# Fitting a minibinder to the sheet of an RRM domain

The surface this binder covers is a set of β-strands, together with a loop and a short strand near the target's C-terminus. The target is an RRM domain-containing protein from a Bdellovibrionales bacterium. The 90-residue minibinder lays its first helix across the sheet and pairs its own strand with the C-terminal one. Every structure and binding effect here is inferred by computation, not observed.

Target sequence: MKVLIENLCSGVSNEDLSCLMGNLKGFVGTYLKKDKSGMSEGVGYALFETLLDGRRAILQCNGIKMHGREIKISPITEIPCSVVRGDFWR

Starting binder: SSAEEGQALTQLVFLLSRLGFSEELIEEFLRKRRRFRRRGDRRASRIIRRLLRFGRRKGRALERGEKTIRISEAEVREIARLARRLIRMQ

Co-folded model of the target and the binder:
């Protein structure tokens, strides 16, 4: 199950997210969305092995304070991006 | 670095989903990865490392919030071949 994480303080690292969620059953990993300068956009993603594992994680972690902010965690089906296939790109 | 591997794996799974892998196939992939890692299977480890390299490479674009992932047809074929190989291994 894919999970969207929002309202992250700019100081929250991928390791911080991983530590928060690392003891949850079925946790696979996280990553942070960064801007063009490499700074956090306050958005991250997580992956859980099953739908049930992800639903439990949301119930346990949504609204928890990280670095003084209440995080929002919700299910997501896909990241909003397109895939371009071809042999002429680098 | 368990957190770095988790990040790359998460990015890989998001890529697989965009390439048309069903949630069922992705769950089977994750089950096989866990099983083979527990066994210390060297062939599976090599396949997973190659797949994670794609996840890291394409994941940088996802981290930057780019709307488009650029991927060659050769890369699509290799990712699909490796992922299906892992799923079918005993």
């Amino acid at each position: 199950m894919k999970v969207l994480i929002e309202n992250l303080c700019s100081g929250v690292s991928n390791e911080d997210l991983s530590c928060l969620m690392g003891n949850l059953k079925g946790f696979v990993g996280t990553y942070l969305k960064k801007d063009k300068s490499g700074m956090s956009e306050g958005v991250g993603y997580a992956l859980f092995e099953t739908l049930l594992d992800g639903r439990r994680a949301i119930l346990q972690c949504n609204g928890i304070k990280m670095h003084g902010r209440e995080i929002k965690i919700s299910p997501i089906t896909e990241i909003p991006c397109s895939v371009v296939r071809g042999d002429f790109w680098r | 670095s368990s957190a770095e591997e988790g990040q790359a794996l998460t990015q890989l799974v998001f890529l697989l989903s965009r390439l048309g892998f069903s949630e069922e196939l992705i769950e089977e992939f994750l089950r096989k990865r866990r099983r083979f890692r527990r066994r210390g299977d060297r062939r599976a480890s090599r396949i997973i490392r190659r797949l994670l390299r794609f996840g890291r490479r394409k994941g940088r674009a996802l981290e930057r919030g780019e709307k488009t992932i650029r991927i060659s047809e050769a890369e699509v074929r290799e990712i699909a071949r490796l992922a299906r190989r892992l799923i079918r291994m005993q």

Each mutant carries one or more replacements in the binder. It is made from, and compared with, the best design so far, called the incumbent.

## The rim of the interface

Q: Ala74, in binder helix 4, only grazes target Asp87. Does A74G bring about stronger predicted binding than the starting design has?

A: No; predicted binding is about the same, and the starting design stays. Gly74 makes no lasting contact, which suggests that the lost methyl group contributes little.

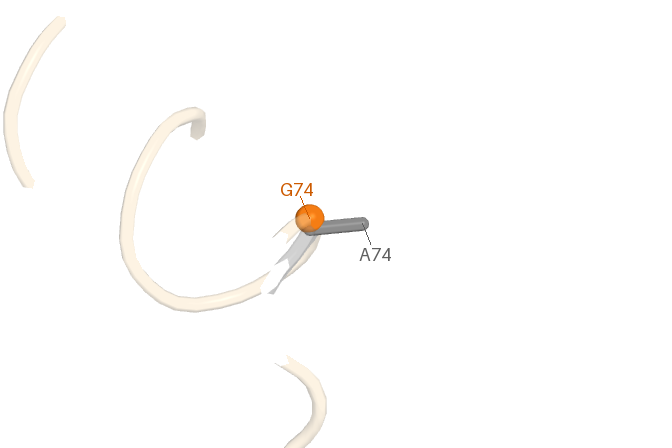
A74G, with no target residue near enough to draw; close-ups show the old side chain in gray, the new one in orange and target residues in blue. The close-ups each come from a single predicted structure, whose polar contacts are dashed; the text counts only contacts that most of the models share.

Q: Gln7, in binder helix 1, hydrogen-bonds to target Asn14 and rests against target Tyr31. Gain, loss or no change from Q7N?

A: A predicted loss. Asn7 trades both contacts for a hydrogen bond to the backbone of target Thr30. One methylene shorter, it probably cannot reach the old partners.

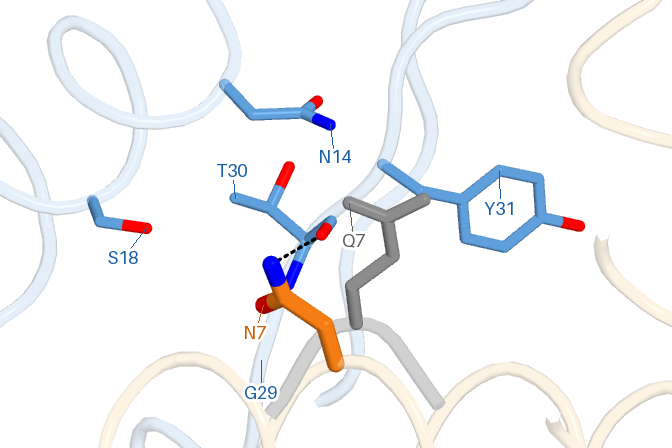
Q7N with target Asn14, Ser18, Gly29, Thr30 and Tyr31.

## Across the sheet and its neighboring loop

Q: In binder helix 1, Ala3 brushes target Asn14, Glu15 and Ser18. Binder Arg18 forms a salt bridge with target Glu78, hydrogen-bonds to the Cys81 backbone and lies against Val83. How does A3L+R18F bind compared with the incumbent?

A: More weakly, by prediction. Leu3 meets target Glu15, and Phe18 sits against target Ile79, Cys81 and Val83. The new packing may not repay the loss of arginine's polar bonds, though neither replacement is tested alone.

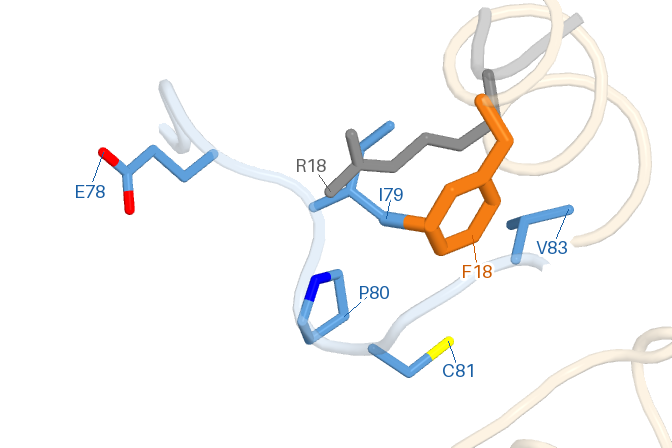
R18F with target Glu78, Ile79, Pro80, Cys81 and Val83.

Q: Leu30, in binder helix 2, leans on target Val28. Is L30W likely to harm binding?

A: Yes, it is predicted to be harmful. Trp30 touches target Leu47 as well as Val28, so the contacts do not explain the loss. The bulky indole may fit awkwardly here.

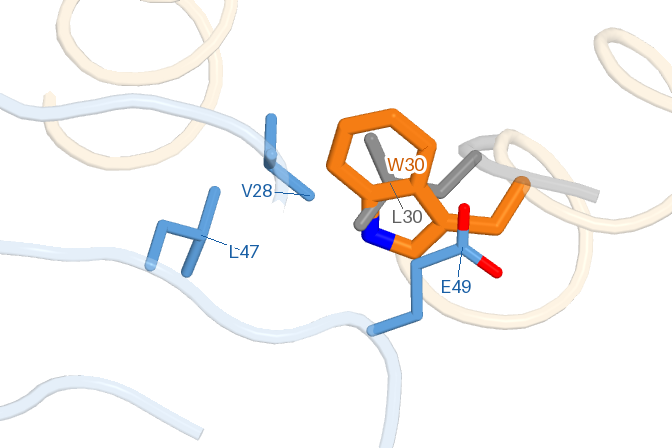
L30W with target Val28, Leu47 and Glu49.

Q: Gly6, in binder helix 1, lightly touches target Val28, Gly29 and Thr30. Should I expect G6M to leave binding intact, or change it?

A: Expect a change, much for the worse. The mutant has no reliable modelled position on the target. The helix probably passes too close to the target strand to admit a side chain.

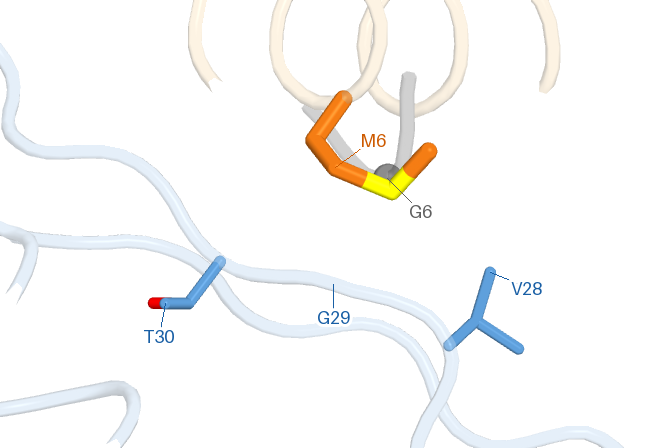
G6M with target Val28, Gly29 and Thr30.

Q: Phe14, in binder helix 1, nestles among target Lys2, Tyr31, Tyr45 and Ile79. If the F14Q mutant were built, would it beat the incumbent?

A: Probably not; it is predicted to fall far short, and no convincing complex emerges. A flexible, polar amide seems a poor substitute for a flat, nonpolar ring in this tyrosine-lined patch.

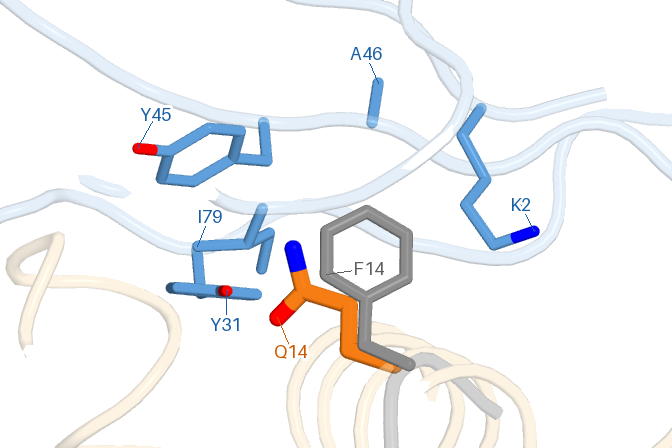
F14Q, laid onto the earlier design's pose, with target Lys2, Tyr31, Tyr45, Ala46 and Ile79.

## The flanks of the site

Q: Ser72, in the loop after the binder's strand, skims target Gly86 and Asp87. Does S72N bring about stronger predicted binding than the incumbent's?

A: No; computed binding roughly matches, and the incumbent stays. Asn72 skims the same residues and target Phe88. Either small polar side chain apparently suits this peripheral spot.

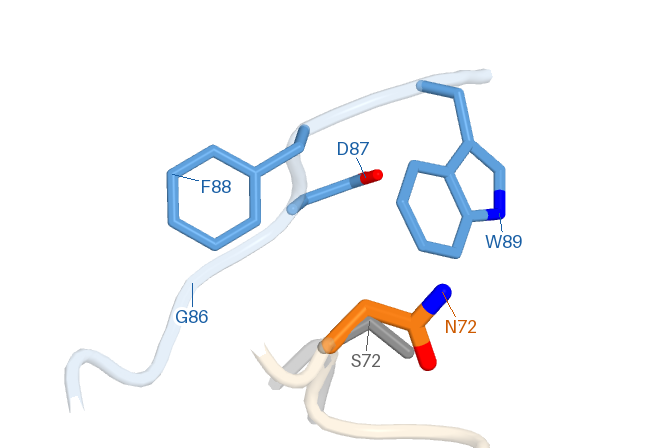
S72N with target Gly86, Asp87, Phe88 and Trp89.

Q: Binder Gln7 contacts target Asn14 and Tyr31, while Val76, in binder helix 4, rests on target Arg85. Gain, loss or no change from Q7R+V76A?

A: A predicted gain, and this mutant becomes the incumbent. Arg7 gives up the bond to target Asn14 but stays against Tyr31, and Ala76 still touches target Arg85. Binder Phe14 now reaches target Leu47, and binder Ile71 reaches target Val83. The binder may be seating more snugly, with arginine's long chain keeping the tyrosine contact that asparagine loses, but neither replacement can be credited alone.

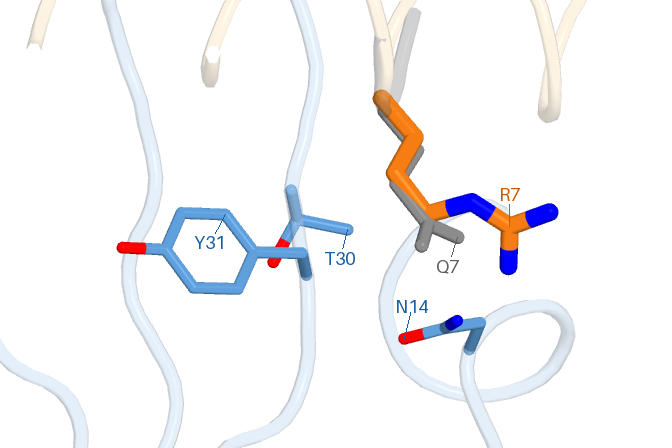
Q7R with target Asn14, Thr30 and Tyr31.

Q: Glu63, in binder helix 3, shares a backbone hydrogen bond with target Lys34. How does E63Q bind compared with the incumbent?

A: It is predicted to bind more weakly. The backbone bond survives, while binder Phe14 loses touch with target Leu47. The local contacts offer no explanation, although glutamate's charge may help by attracting the nearby lysine.

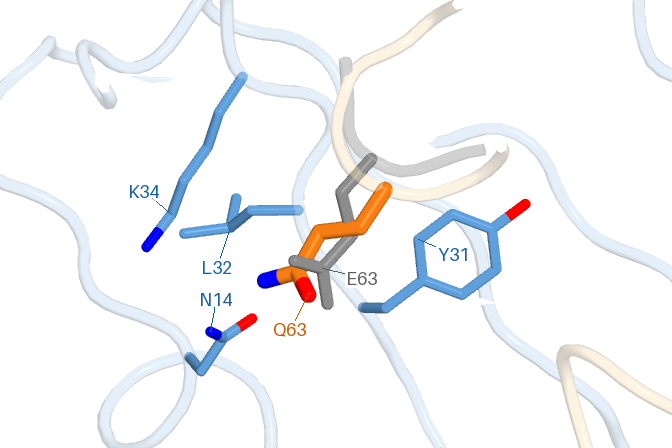
E63Q with target Asn14, Tyr31, Leu32 and Lys34.

## The C-terminal loop and paired strands

Q: Binder Arg18 now forms a salt bridge with target Glu78, bonds to the Ile79 and Cys81 backbones and rests on Val83. Binder Leu30 only grazes target Val28, Leu47 and Glu49. Is R18E+L30K likely to harm binding?

A: Yes, the predicted harm is severe, and the binder cannot be placed with confidence. Glu18 would face a like charge on target Glu78 and could not donate arginine's hydrogen bonds. Lys30 may share the blame.

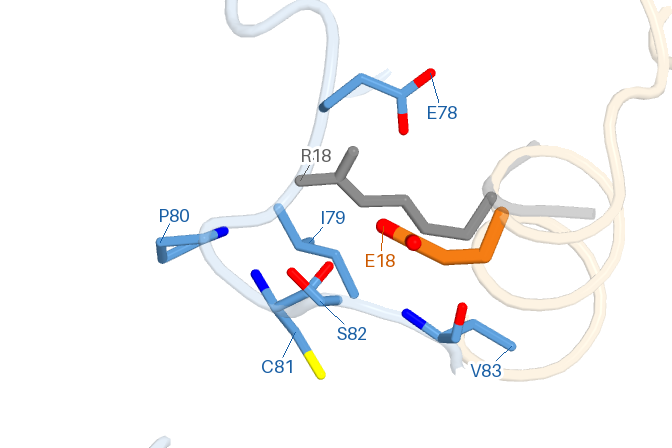
R18E, laid onto the earlier design's pose, with target Glu78 through Val83.

Q: Ile71, in the binder's strand, presses against target Val83 and makes backbone hydrogen bonds with target Val84 and Gly86. Should I expect I71Q to leave binding intact, or change it?

A: Expect a large change for the worse. Gln71 holds no stable contact, the binder shifts, and its Phe14 leaves target Tyr31, Leu47 and Ile79 for target Ile76. Glutamine has the same backbone groups, so the nonpolar side chain probably helps hold the strands together.

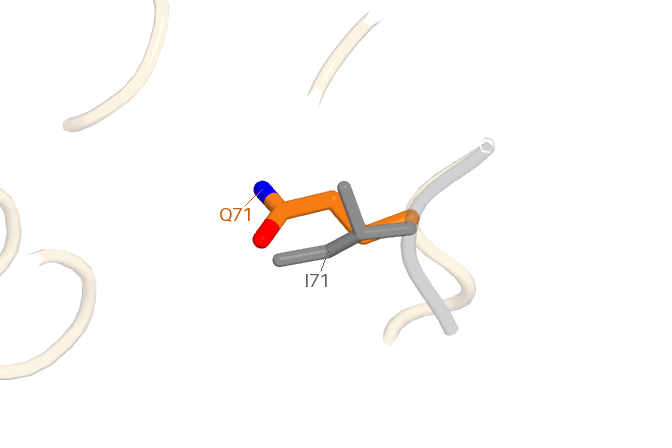
I71Q, with the old binder laid onto the new pose and no target residue near enough to draw.

## The middle of the sheet

Q: Thr10, in binder helix 1, hydrogen-bonds to the backbone of target Gly29 and fits against Gly29, Tyr31 and Leu47. If the T10R mutant were built, would it beat the incumbent?

A: Probably not; it is computed to fall far short, with no trustworthy bound arrangement. A space that suits threonine's hydroxyl and methyl is probably too tight for a long, charged chain.

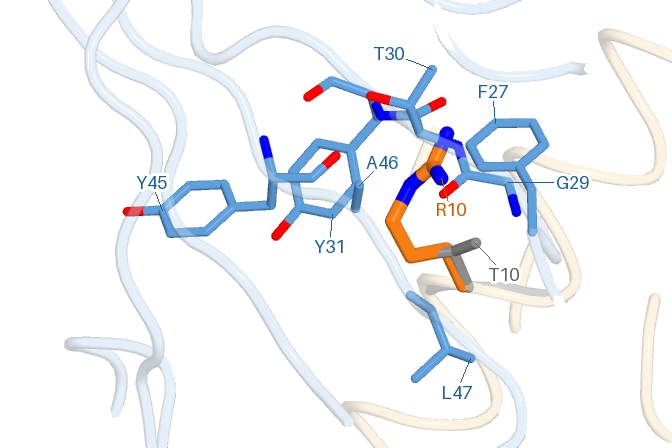
T10R, laid onto the earlier design's pose, with target Phe27, Gly29 through Tyr31, and Tyr45 through Leu47.

Q: In binder helix 1, Gln11 lies against target Tyr31, and Ser17 hydrogen-bonds to target Lys2 and Glu78. Does Q11W+S17K bring about stronger predicted binding?

A: No, predicted binding weakens sharply, and the complex is left uncertain. Trp11 may crowd target Tyr31, or Lys17 may repel target Lys2. This mutant cannot separate the two.

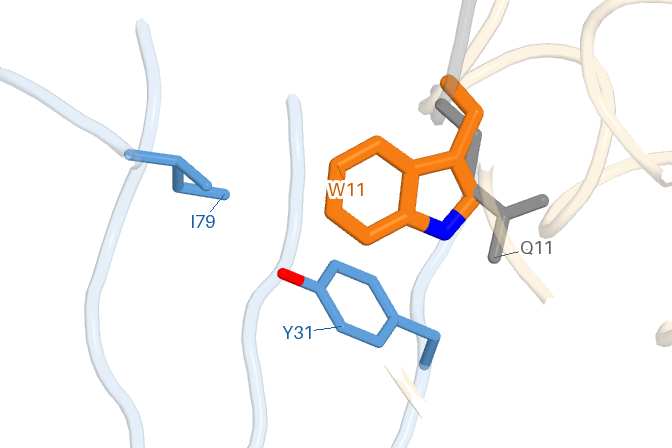
Q11W with target Tyr31 and Ile79.

Q: Binder Phe14 touches target Lys2, Tyr31, Tyr45, Leu47 and Ile79, while Arg70, in the binder's strand, rests on target Phe88. Gain, loss or no change from F14L+R70K?

A: A large predicted loss, with no dependable placement. Alongside F14Q, this hints that position 14 needs the ring's shape as well as its nonpolar character, although R70K may contribute.

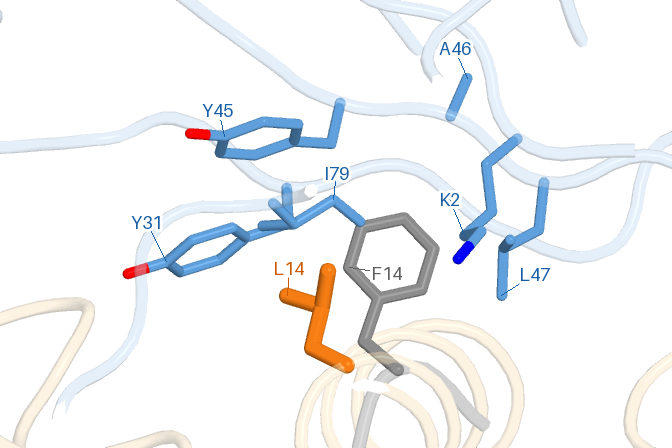
F14L with target Lys2, Tyr31, Tyr45, Ala46, Leu47 and Ile79.

## The binder's fourth helix

Q: Ala80, in binder helix 4, has no lasting contact with the target. How does A80L bind compared with the incumbent?

A: It is predicted to bind more tightly and becomes the incumbent, keeping Q7R+V76A. Leu80 only brushes target Arg85, but binder Glu27 now touches target Thr50 and hydrogen-bonds to the backbone of target Leu51. The effect may be indirect, with leucine filling space within the binder and adjusting how its helices sit.

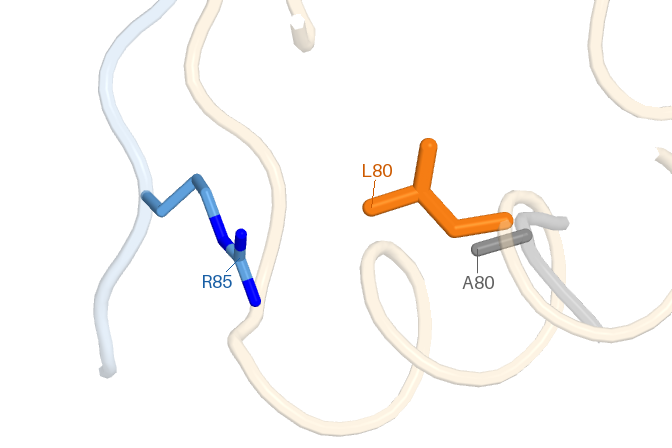
A80L with target Arg85.

## Along the binder's first helix

Q: Binder Gly6 still lies in light contact with target Val28, Gly29 and Thr30. Is G6A likely to harm binding?

A: Yes, the predicted harm is large. Ala6 grazes target Val28 and Gly29, and binder Leu30 moves from target Leu47 to Val28, changes that hardly explain so big a loss. Alanine usually favors helices, so this result and G6M suggest that even a methyl group obstructs close approach.

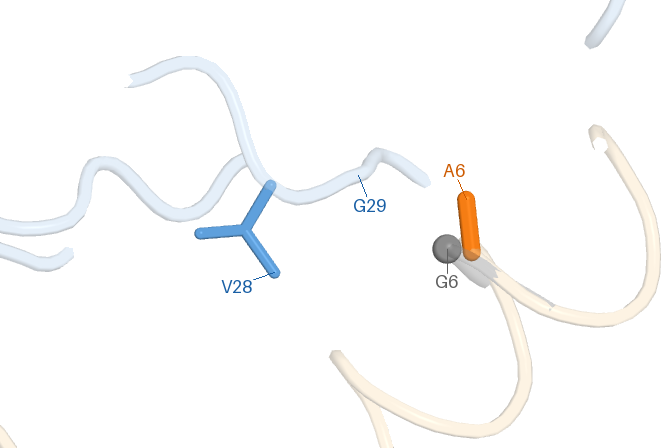
G6A with target Val28 and Gly29.

Q: Binder Phe14 now sits among target Lys2, Tyr31, Tyr45 and Ile79. Should I expect F14E to leave binding intact, or change it?

A: Expect it to become far worse. Glu14 forms a salt bridge with target Lys2 and keeps Ile79, but loses both tyrosines. Binder Ser17 also loses its bonds to target Lys2 and Glu78. A charge pair apparently cannot make up for the aromatic packing.

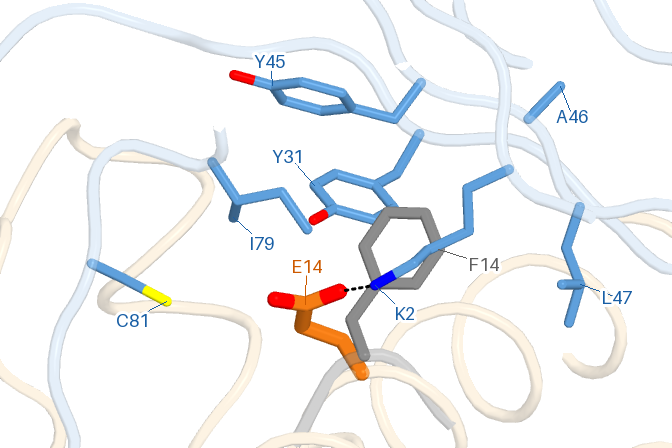
F14E with target Lys2, Tyr31, Tyr45, Ala46, Leu47, Ile79 and Cys81.

Q: Leu19, in binder helix 1, lies against target Val83 and Arg85. If the L19S mutant were built, would it beat the incumbent?

A: Probably not; it is predicted to fall short. Ser19 scarcely reaches target Val83 and loses Arg85. Serine is probably too small and polar to cover the valine and the arginine's carbon chain.

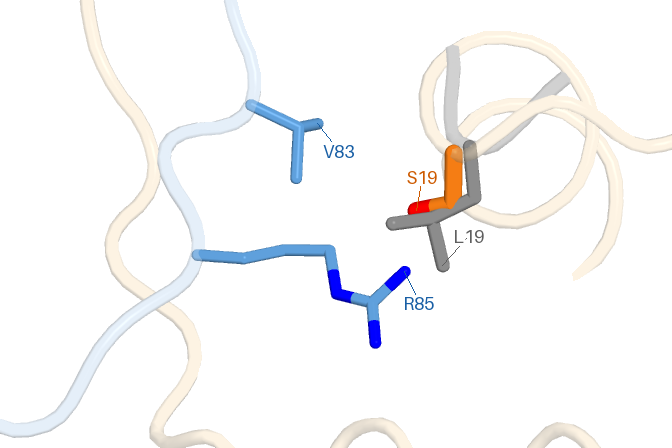
L19S with target Val83 and Arg85.

## The whole interface

The best design is Q7R+V76A+A80L. It is predicted to bind far better than the starting design, and its interface is modelled with confidence.

Final binder: SSAEEGRALTQLVFLLSRLGFSEELIEEFLRKRRRFRRRGDRRASRIIRRLLRFGRRKGRALERGEKTIRISEAEAREILRLARRLIRMQ

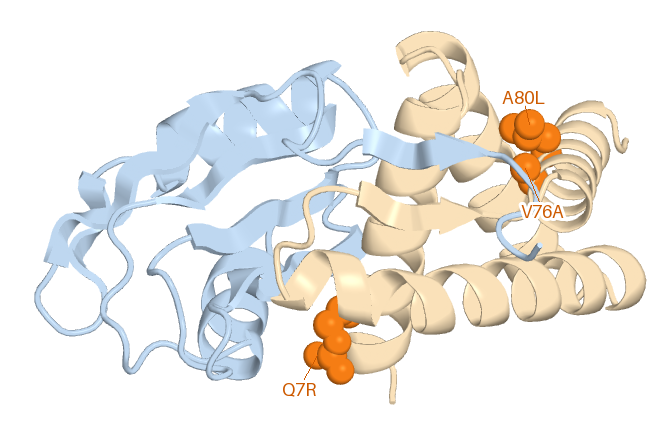
The final complex, with the target in pale blue, the binder in pale orange and side chains that differ from the start as orange spheres.

On the target's sheet, the predictions favor a closely fitting helix. They favor glycine at binder position 6, a compact threonine at 10 bonding to the backbone of target Gly29, and phenylalanine at 14 against target Tyr31 and Tyr45. Beside this patch, the favored designs keep binder Ser17 bonded to target Lys2 and Glu78, and binder Arg18 bonded to target Glu78 and the loop backbone, though both are replaced only in double mutants.

At the target's C-terminal strand, the predictions favor backbone pairing through binder Lys67, Ile69 and Ile71, with the binder's nonpolar Ile71 and Leu19 covering target Val83. Elsewhere on the binder they favor glutamate at 63, leucine at 30 and 80, and Arg7 together with Ala76. Binder positions 72 and 74 tolerate the small changes tried.

The predictions argue against adding a side chain at binder position 6, adding bulk at 10 or 30, shortening 7, removing the ring at 14, or making 19 or 71 polar.